# Side-chain replacements in an antibody Fv modelled against an ACT domain-containing protein

The target was an ACT domain-containing protein from Oligoflexus.

Target sequence: MLYHAEILARDEEGVMERILRVFRHRGYSTRTLRATCDQEQNLIHIEIEGDSERPLSQLSLQIEKLCEVIEVTVGSLPAVLPKFESRGLNQVMRRPVYASSSRG

Starting Fv, with heavy chain (HC) and light chain (LC) each numbered sequentially: VH: EVQLVQSGAEVKKPGASVKVSCKASGFTFKNPLAHWVRQRPGQGLEWIGWIITRDGNAMFDPKFQGKARITVDASISTAYLELSRLRSDDTAVYYCSRGYLKYWGQGTLVTVSS VL: AVVMTQTPLSLPVTLGQPASISCKSSQSLFYGSFSRSLNWFQQRPGQSPKRLIYLLSNRDSGVPDRFSGSGSGTDFTLKISRVEAEDLGVYYCWQRYPFPGTFGQGTKLEIK

Predicted structure:
Amino acid sequence: MLYHAEILARDEEGVMERILRVFRHRGYSTRTLRATCDQEQNLIHIEIEGDSERPLSQLSLQIEKLCEVIEVTVGSLPAVLPKFESRGLNQVMRRPVYASSSRG
Amino acid sequence: EVQLVQSGAEVKKPGASVKVSCKASGFTFKNPLAHWVRQRPGQGLEWIGWIITRDGNAMFDPKFQGKARITVDASISTAYLELSRLRSDDTAVYYCSRGYLKYWGQGTLVTVSS
Amino acid sequence: AVVMTQTPLSLPVTLGQPASISCKSSQSLFYGSFSRSLNWFQQRPGQSPKRLIYLLSNRDSGVPDRFSGSGSGTDFTLKISRVEAEDLGVYYCWQRYPFPGTFGQGTKLEIK
């Protein structure tokens, strides 16, 4: 099933690697990753999409164990291909990519 | 069962302060964020801020900085909202919320009148 | 801060008919092709808000499947496929990122 995870964490050294290690070790594939840092508040906001046959509740429980993680929310997605914005080509032609990929 | 129980209604005069409490129970996992939300009479919801309960760091919507203070006493699973220098337009119901705004307290009416 | 604009502010409905509530953000809520931080809340008269939809399209447990959320970029929609009497009340969208989190003004769903 397709899933989406939203994670808020302290922007401590190595936190991204520790979070991604949980996904890898627990069998949650990662197709798309976006991370946004807030340097003023020392926080990082992480959004992950991927596939897994494993329970999403187990993912959230494992991520919550990390000391840097403040909050995690995990939800399923319908079987719908993601659409992303192609601003550079929107005026001449659109070049949408309907399948997402991991961003590391 | 998760419950958020807030302190009772308050009546204050302009210039006073108020401290509203929100006690959490029934969580089976750590829930490290506590939110506060305001609803003035006949108006919509306004997010005030949150506190990270593990270390007591609070963050606010800029329009509440200097007006609101959020604290937590983890030993009794209770978060607090303190409002200072109250004005009549601070009259509102104040809600606490946890679990990514899934769980809400019953609200606390704070009335500011002379 | 991101401004969330709901339309309509008042939505008269006939029971059994569909309803649709729009929420527009003043800037994109997600980097990339769609937003996932958008949430919908219901507030019945005299009650605390209740979360209906989180992460754009996920229903909370106990929320009927007649409620659905969708949208991308700046444009978001809450749909009720068949309005029931228990659905009357005020609906709010809320975004969490970018900071600070902000609510829309609310849409009152009421009998025509």

All structures were computed, and every statement about binding is a prediction from a modelled interface, not a measurement.

## Round 1: S to Y at LC position 37

LC S37, in CDR-L1, only grazed target E6. The predicted outcome of replacing it with Y was a large loss of binding, and the starting design was kept. The variant could not be placed reliably on the target, so its contacts offered no explanation. The larger ring may have been hard to accommodate in this design.

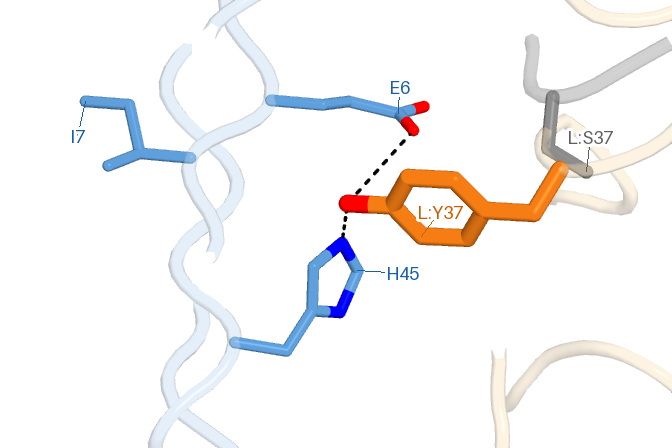
S to Y at LC position 37 near target E6, I7 and H45, with the old side chain gray, the new one orange and target residues blue. Each close-up shows one of several predicted models, with close polar atoms joined by dashes; only those that persist from model to model count as bonds in the text.

## Round 2: R to W at LC position 36

LC R36, in CDR-L1, lay against target H4 and formed a salt bridge with target E49. The predicted effect of W on binding was neutral, and it was not kept. In a shifted pose, the ring retained the H4 contact without the salt bridge, suggesting that the charge pair was dispensable here.

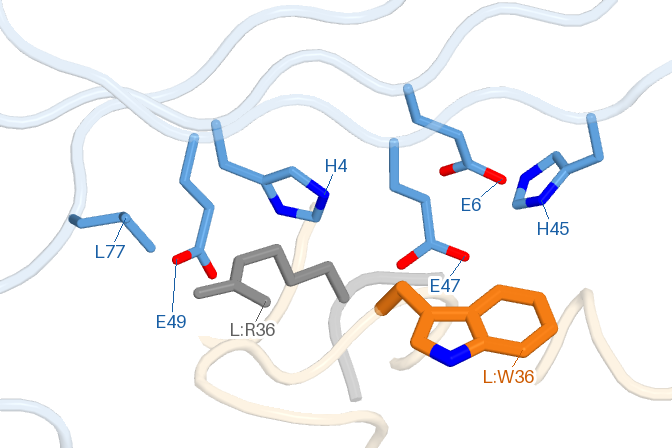
R to W at LC position 36, with target H4, E47 and E49.

## Round 3: S to D at LC position 33

LC S33, in CDR-L1, had no persistent contact with the target. Its replacement with D was judged neutral for predicted binding and was dropped. The aspartate also lacked a lasting partner, so the added charge probably had little to act on.

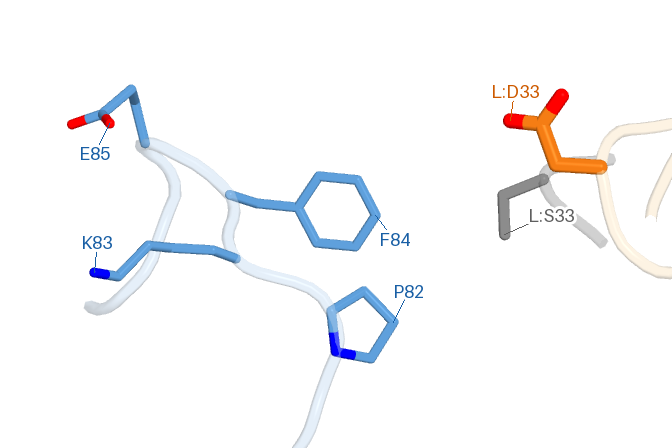
S to D at LC position 33, with target P82, K83, F84 and E85.

## Round 4: Y to S at LC position 97

LC Y97, in CDR-L3, rested on the target strand residues L8 and H45. Given S here, the variant was expected to roughly equal the starting design in binding, and it was set aside. The pose shifted, and the serine merely brushed target E6 and H45. The ring's packing apparently brought little net benefit.

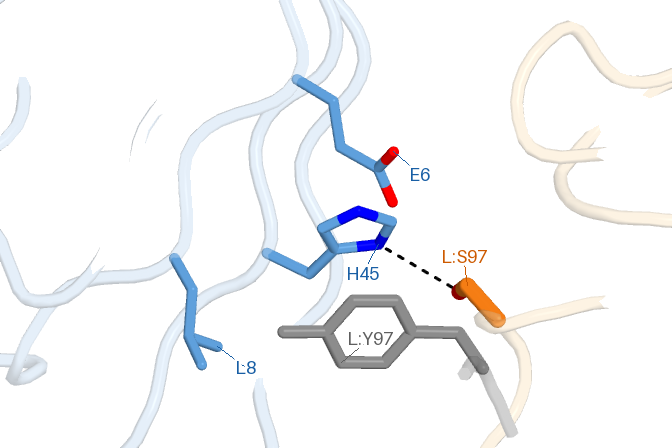
Y to S at LC position 97, with target E6, L8 and H45.

## Round 5: P to K at HC position 32

HC P32, in CDR-H1, leaned on target I70. On this prediction, K would make binding stronger, and the variant became the best design so far. The lysine formed a salt bridge with target E64, while the pose shifted and HC N57 gained a hydrogen bond to target Q41. A long cationic side chain reaching an acidic partner plausibly helped, as might the release of proline's backbone constraint.

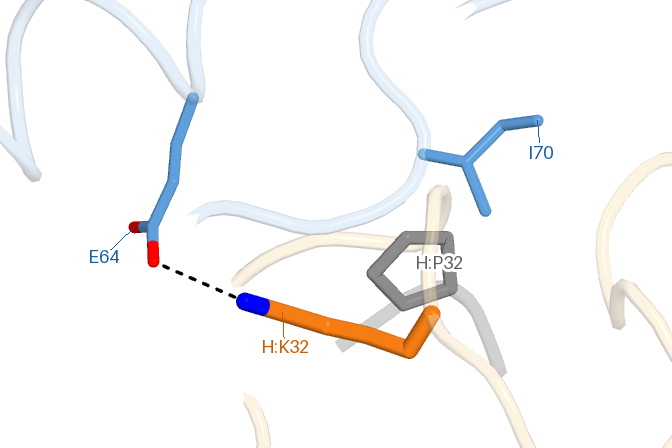
P to K at HC position 32, with target E64 and I70.

## Round 6: N to D at LC position 58

LC N58, in CDR-L2, sat against target G75 and hydrogen-bonded to target S76, including its backbone. The computed outcome of replacing it with D was a loss of binding, so N was retained. The aspartate still met G75, but the bonds to S76 disappeared and the pose moved. An amide can donate hydrogen bonds whereas a carboxylate cannot, which may explain the difference.

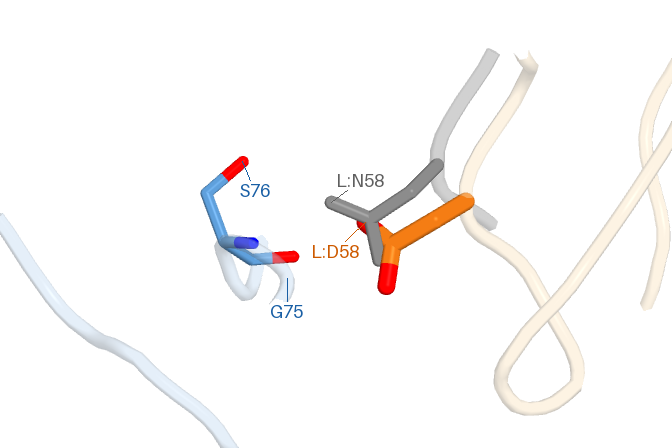
N to D at LC position 58, with target G75 and S76.

## Round 7: K to H at HC position 32 and Y to S at LC position 54

HC K32 paired with target E64, and the framework residue LC Y54 covered target T73. The predicted effect of the two replacements was strongly detrimental, and both were discarded. The histidine contacted target I70 instead of E64, the serine scarcely reached T73, and the shifted pose cost LC N58 its bond to the target S76 backbone. Losing the salt bridge, the aromatic packing or both could have been responsible.

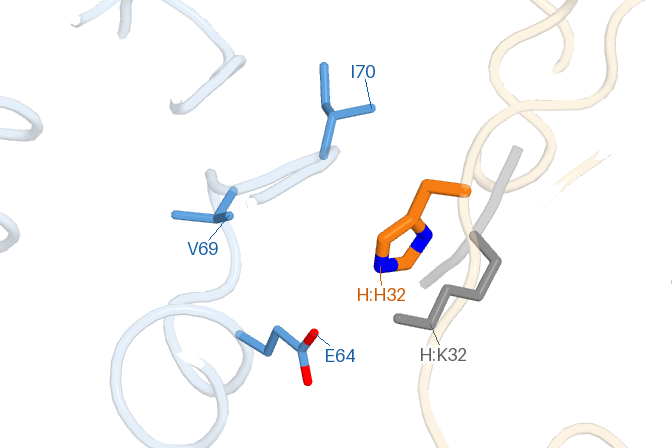
K to H at HC position 32, with target E64, V69 and I70.

## Round 8: R to T at LC position 36

In the best design so far, LC R36 made only glancing contact with target H4, E49 and L77. T was classed as neutral for predicted binding and was not adopted. With the pose shifted, the threonine lay against H4 and hydrogen-bonded to target E47. Like W, it probably offered about as much as the arginine had.

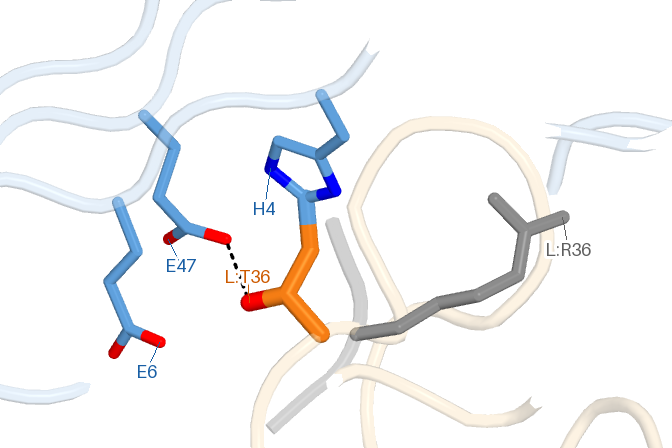
R to T at LC position 36, with target H4, E6 and E47 and the old binder overlaid on the new pose.

## Round 9: S to R at LC position 35

LC S35, in CDR-L1, lightly touched target H4, E47 and E49. With R here, the variant was expected to bind about as well as the best design so far, which stayed unchanged. The arginine found no stable contact. Nearby glutamates were apparently not enough to make a positive charge useful.

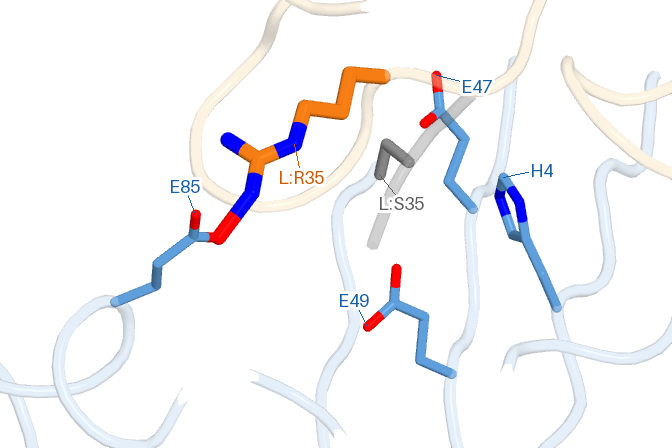
S to R at LC position 35, with target H4, E47, E49 and E85.

## Round 10: S to G at LC position 35

The same serine, with its marginal contacts to target H4, E47 and E49, was next replaced with G. The prediction was for stronger binding, and the replacement was carried forward. The glycine only skimmed E47, so direct contacts did not explain the gain. It may have allowed a loop conformation less accessible to S or R.

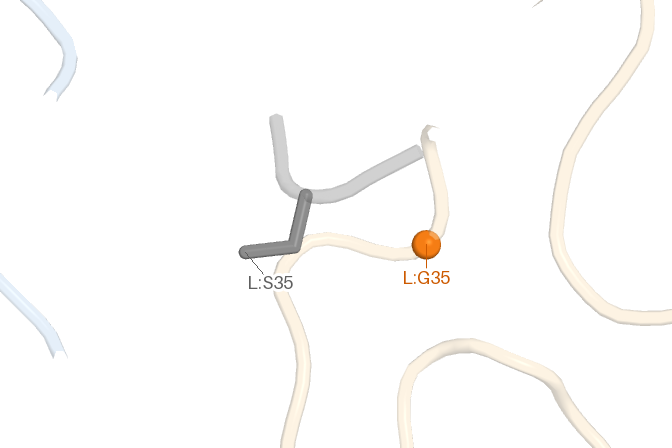
S to G at LC position 35, with the old binder overlaid on the new pose and no target residue close enough to be drawn.

## Round 11: Y to G at LC position 97

LC Y97 now rested against target H45. The modelled outcome of replacing it with G was a gain in binding, and this became the best design so far. The glycine made no lasting contact, but HC L33 gained packing with target L8 and a backbone hydrogen bond to target E71, and HC I52 met target L43. HC Y100 and LC R96 lost their polar links to E71. Since S had been neutral in an earlier design, glycine's flexibility or complete lack of a side chain may have let the HC settle closer.

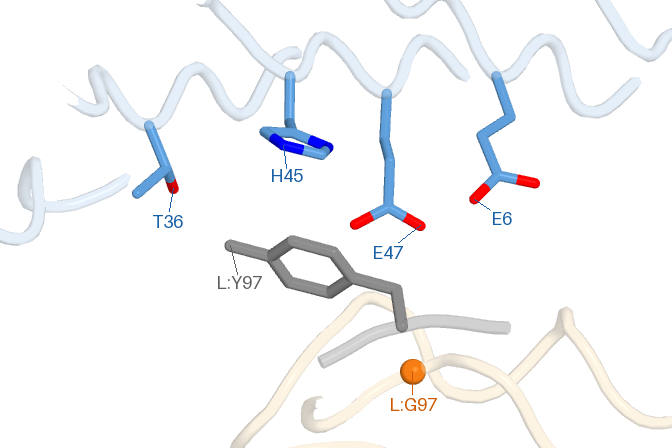
Y to G at LC position 97, with target E6, T36, H45 and E47.

## Round 12: A to V at HC position 34 and S to Y at LC position 37

HC A34, in CDR-H1, had no regular target contact, while LC S37 hydrogen-bonded to target E6. The predicted effect of the pair was favorable, and both replacements were kept. The valine stayed out of contact, whereas the tyrosine lay across target H4, E6 and E47 and hydrogen-bonded to H4 and E47. In the shifted pose, HC R54 and HC R98 gained salt bridges with target E12 and E71, respectively.

A ring bearing a hydroxyl could suit this polar strand surface, but neither replacement was tested alone in this design. The contrast with round 1 suggested that the tyrosine depended on the valine or on earlier changes, perhaps the glycines.

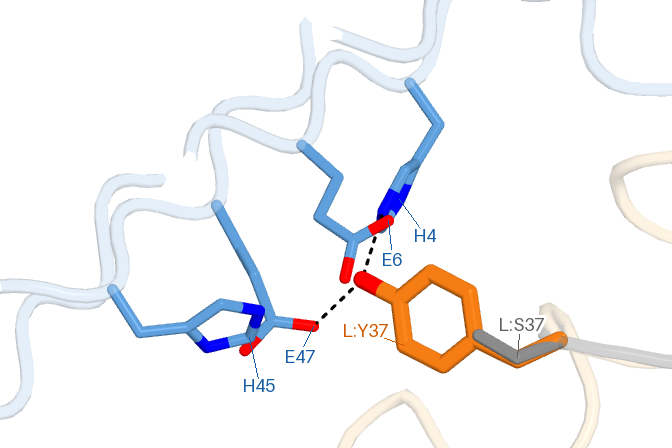
S to Y at LC position 37, with target H4, E6, H45 and E47 and the old binder overlaid on the new pose.

## Round 13: R to T at LC position 36 and Y to S at LC position 37

LC R36 now contacted target H4, E49 and L77, with a salt bridge to E49 and a hydrogen bond to the target P82 backbone. LC Y37 engaged target H4, E6 and E47. The double replacement was predicted to destabilize binding and was rejected. Neither small residue held a contact, and LC F34 moved onto target T32, R34 and E47 as the pose shifted. T had been tolerated in round 8, but the arginine was now more engaged, so either replacement could have contributed.

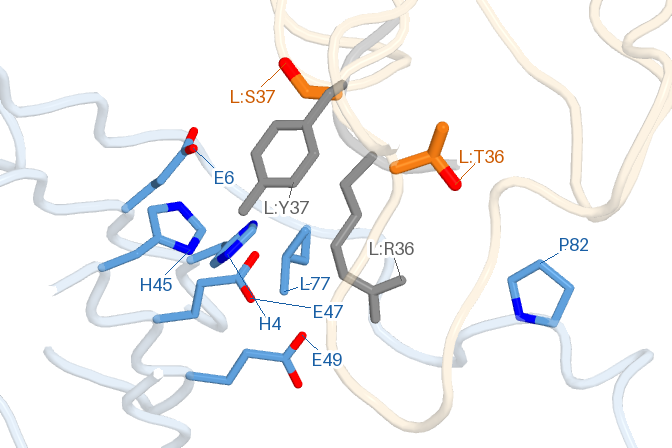
R to T at LC position 36 and Y to S at LC position 37, with target H4, E6, E47, E49, L77 and P82.

## Round 14: Y to W at HC position 100 and R to K at LC position 96

HC Y100, in CDR-H3, lay against target E71, and LC R96, in CDR-L3, formed a salt bridge with target E6. Given both replacements, the variant was expected to match the best design so far in binding, and neither was kept. The lysine preserved the bridge, while the tryptophan only grazed target E6, E71 and T73. The larger ring seemed to add no useful packing.

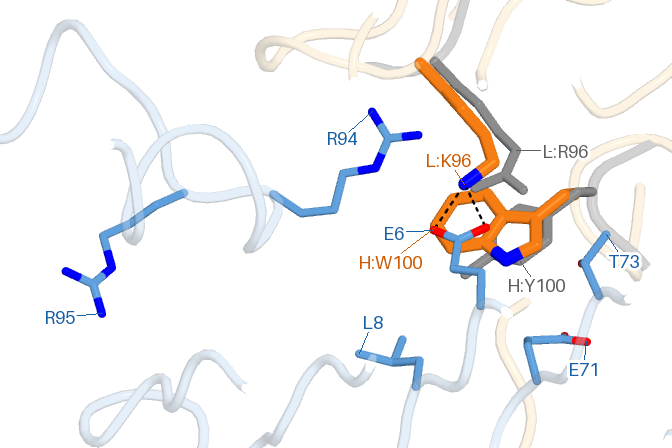
Y to W at HC position 100 and R to K at LC position 96, with target E6, L8, E71 and T73.

## Round 15: R to K at LC position 96

LC R96, the partner of target E6, was then replaced alone. On this prediction, K would leave binding essentially unchanged, and R was retained. The bridge survived, although the pose shifted and CDR-L1 exchanged several contacts. Positive charge probably mattered more than the shape of the group carrying it.

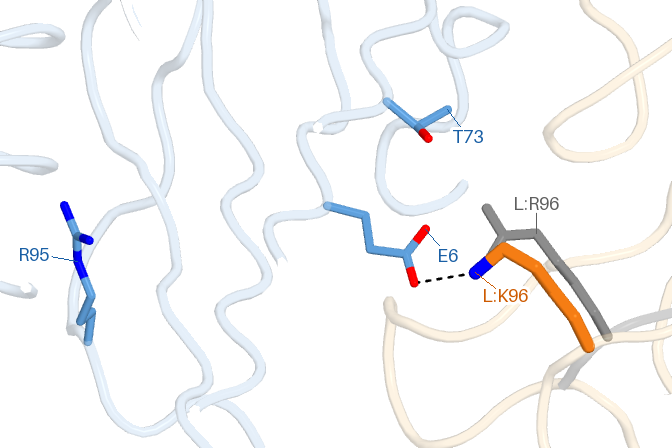
R to K at LC position 96, with target E6, T73 and R95.

## Round 16: N to R at LC position 58

LC N58 still lay against target G75 and hydrogen-bonded to target S76. The predicted outcome of replacing it with R was a large loss of binding, and the variant was discarded. The Fv took a different pose, with the arginine packed against and hydrogen-bonded to target H4 and paired with target E49. Together with round 6, this suggested that a compact neutral amide fitted the S76 site better than either charged residue.

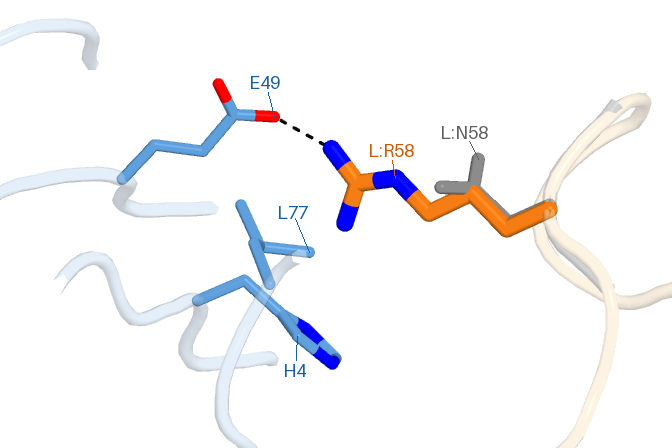
N to R at LC position 58, with target H4, E49 and L77 and the old binder overlaid on the new pose.

## Round 17: R to F at HC position 54

HC R54, in CDR-H2, formed a salt bridge with target E12 but also pressed against the like-charged target R10. The computed effect of F on binding was neutral, and it was not adopted. The ring kept the R10 contact without the E12 bridge, and HC D55 lost its own bridge to R10. Relief of repulsion may have offset the lost attractions.

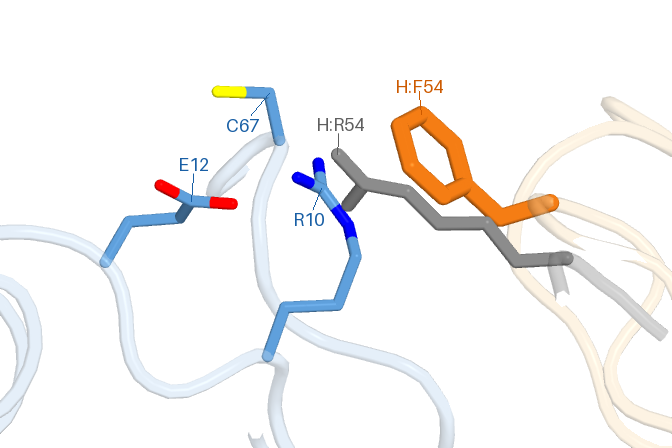
R to F at HC position 54, with target R10, E12 and C67.

## Round 18: N to L at HC position 57

HC N57, in CDR-H2, no longer had a consistent target contact. L was rated neutral for predicted binding and was not kept. It just reached target R10 and Q41, polar residues that probably offered a leucine little to pack against.

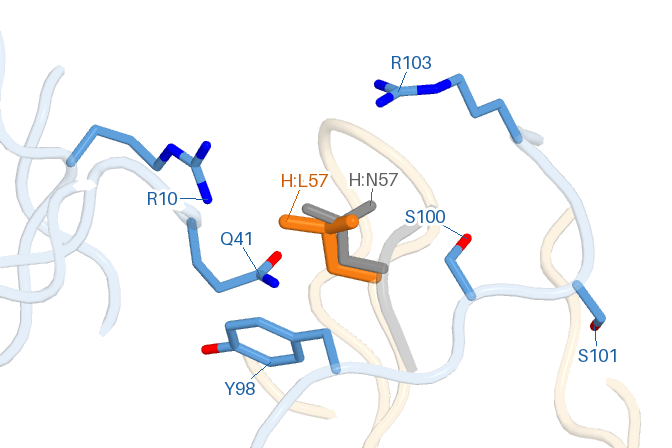
N to L at HC position 57, with target R10, Q41 and Y98.

## Overall best design

The best design came from round 12. It carried P to K at HC position 32, A to V at HC position 34, S to G at LC position 35, S to Y at LC position 37 and Y to G at LC position 97. It was predicted to bind far better than the starting design, with a confidently modelled interface.

Final sequence: VH: EVQLVQSGAEVKKPGASVKVSCKASGFTFKNKLVHWVRQRPGQGLEWIGWIITRDGNAMFDPKFQGKARITVDASISTAYLELSRLRSDDTAVYYCSRGYLKYWGQGTLVTVSS VL: AVVMTQTPLSLPVTLGQPASISCKSSQSLFYGSFGRYLNWFQQRPGQSPKRLIYLLSNRDSGVPDRFSGSGSGTDFTLKISRVEAEDLGVYYCWQRGPFPGTFGQGTKLEIK

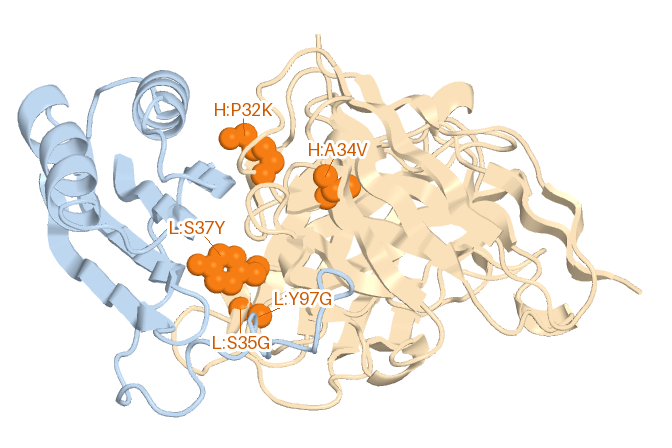
The whole final complex, with the target pale blue, the binder pale orange and the side chains that differ from the start as orange spheres.

## What the predictions favored against this target

The predictions favored a small neutral amide at LC position 58, hydrogen-bonding to target S76, and a tyrosine at LC position 37, spanning target H4, E6 and E47. The tyrosine was favored only alongside the other retained replacements. Glycine was preferred at LC positions 35 and 97, probably for conformational freedom. K was preferred over P at HC position 32, although its bridge to target E64 was not among the final contacts.

In the final model, HC L33 and HC I52 supplied aliphatic packing over target L8, L43 and I70, while LC Y54 and LC L55 covered target T73 and V74. Target E6, E12, E49 and E71 paired with LC R96, HC R54, LC R36 and HC R98, respectively, and target R10 paired with HC D55. Not every pair appeared essential, since F was tolerated at HC position 54, as were W and T at LC position 36 in earlier designs. Either R or K served at LC position 96.

The predictions argued against D or R at LC position 58, against shrinking LC R36 and LC Y37 together, and against giving up HC K32 and LC Y54 together. Adding charge or hydrophobic bulk where it found no steady partner brought no predicted benefit.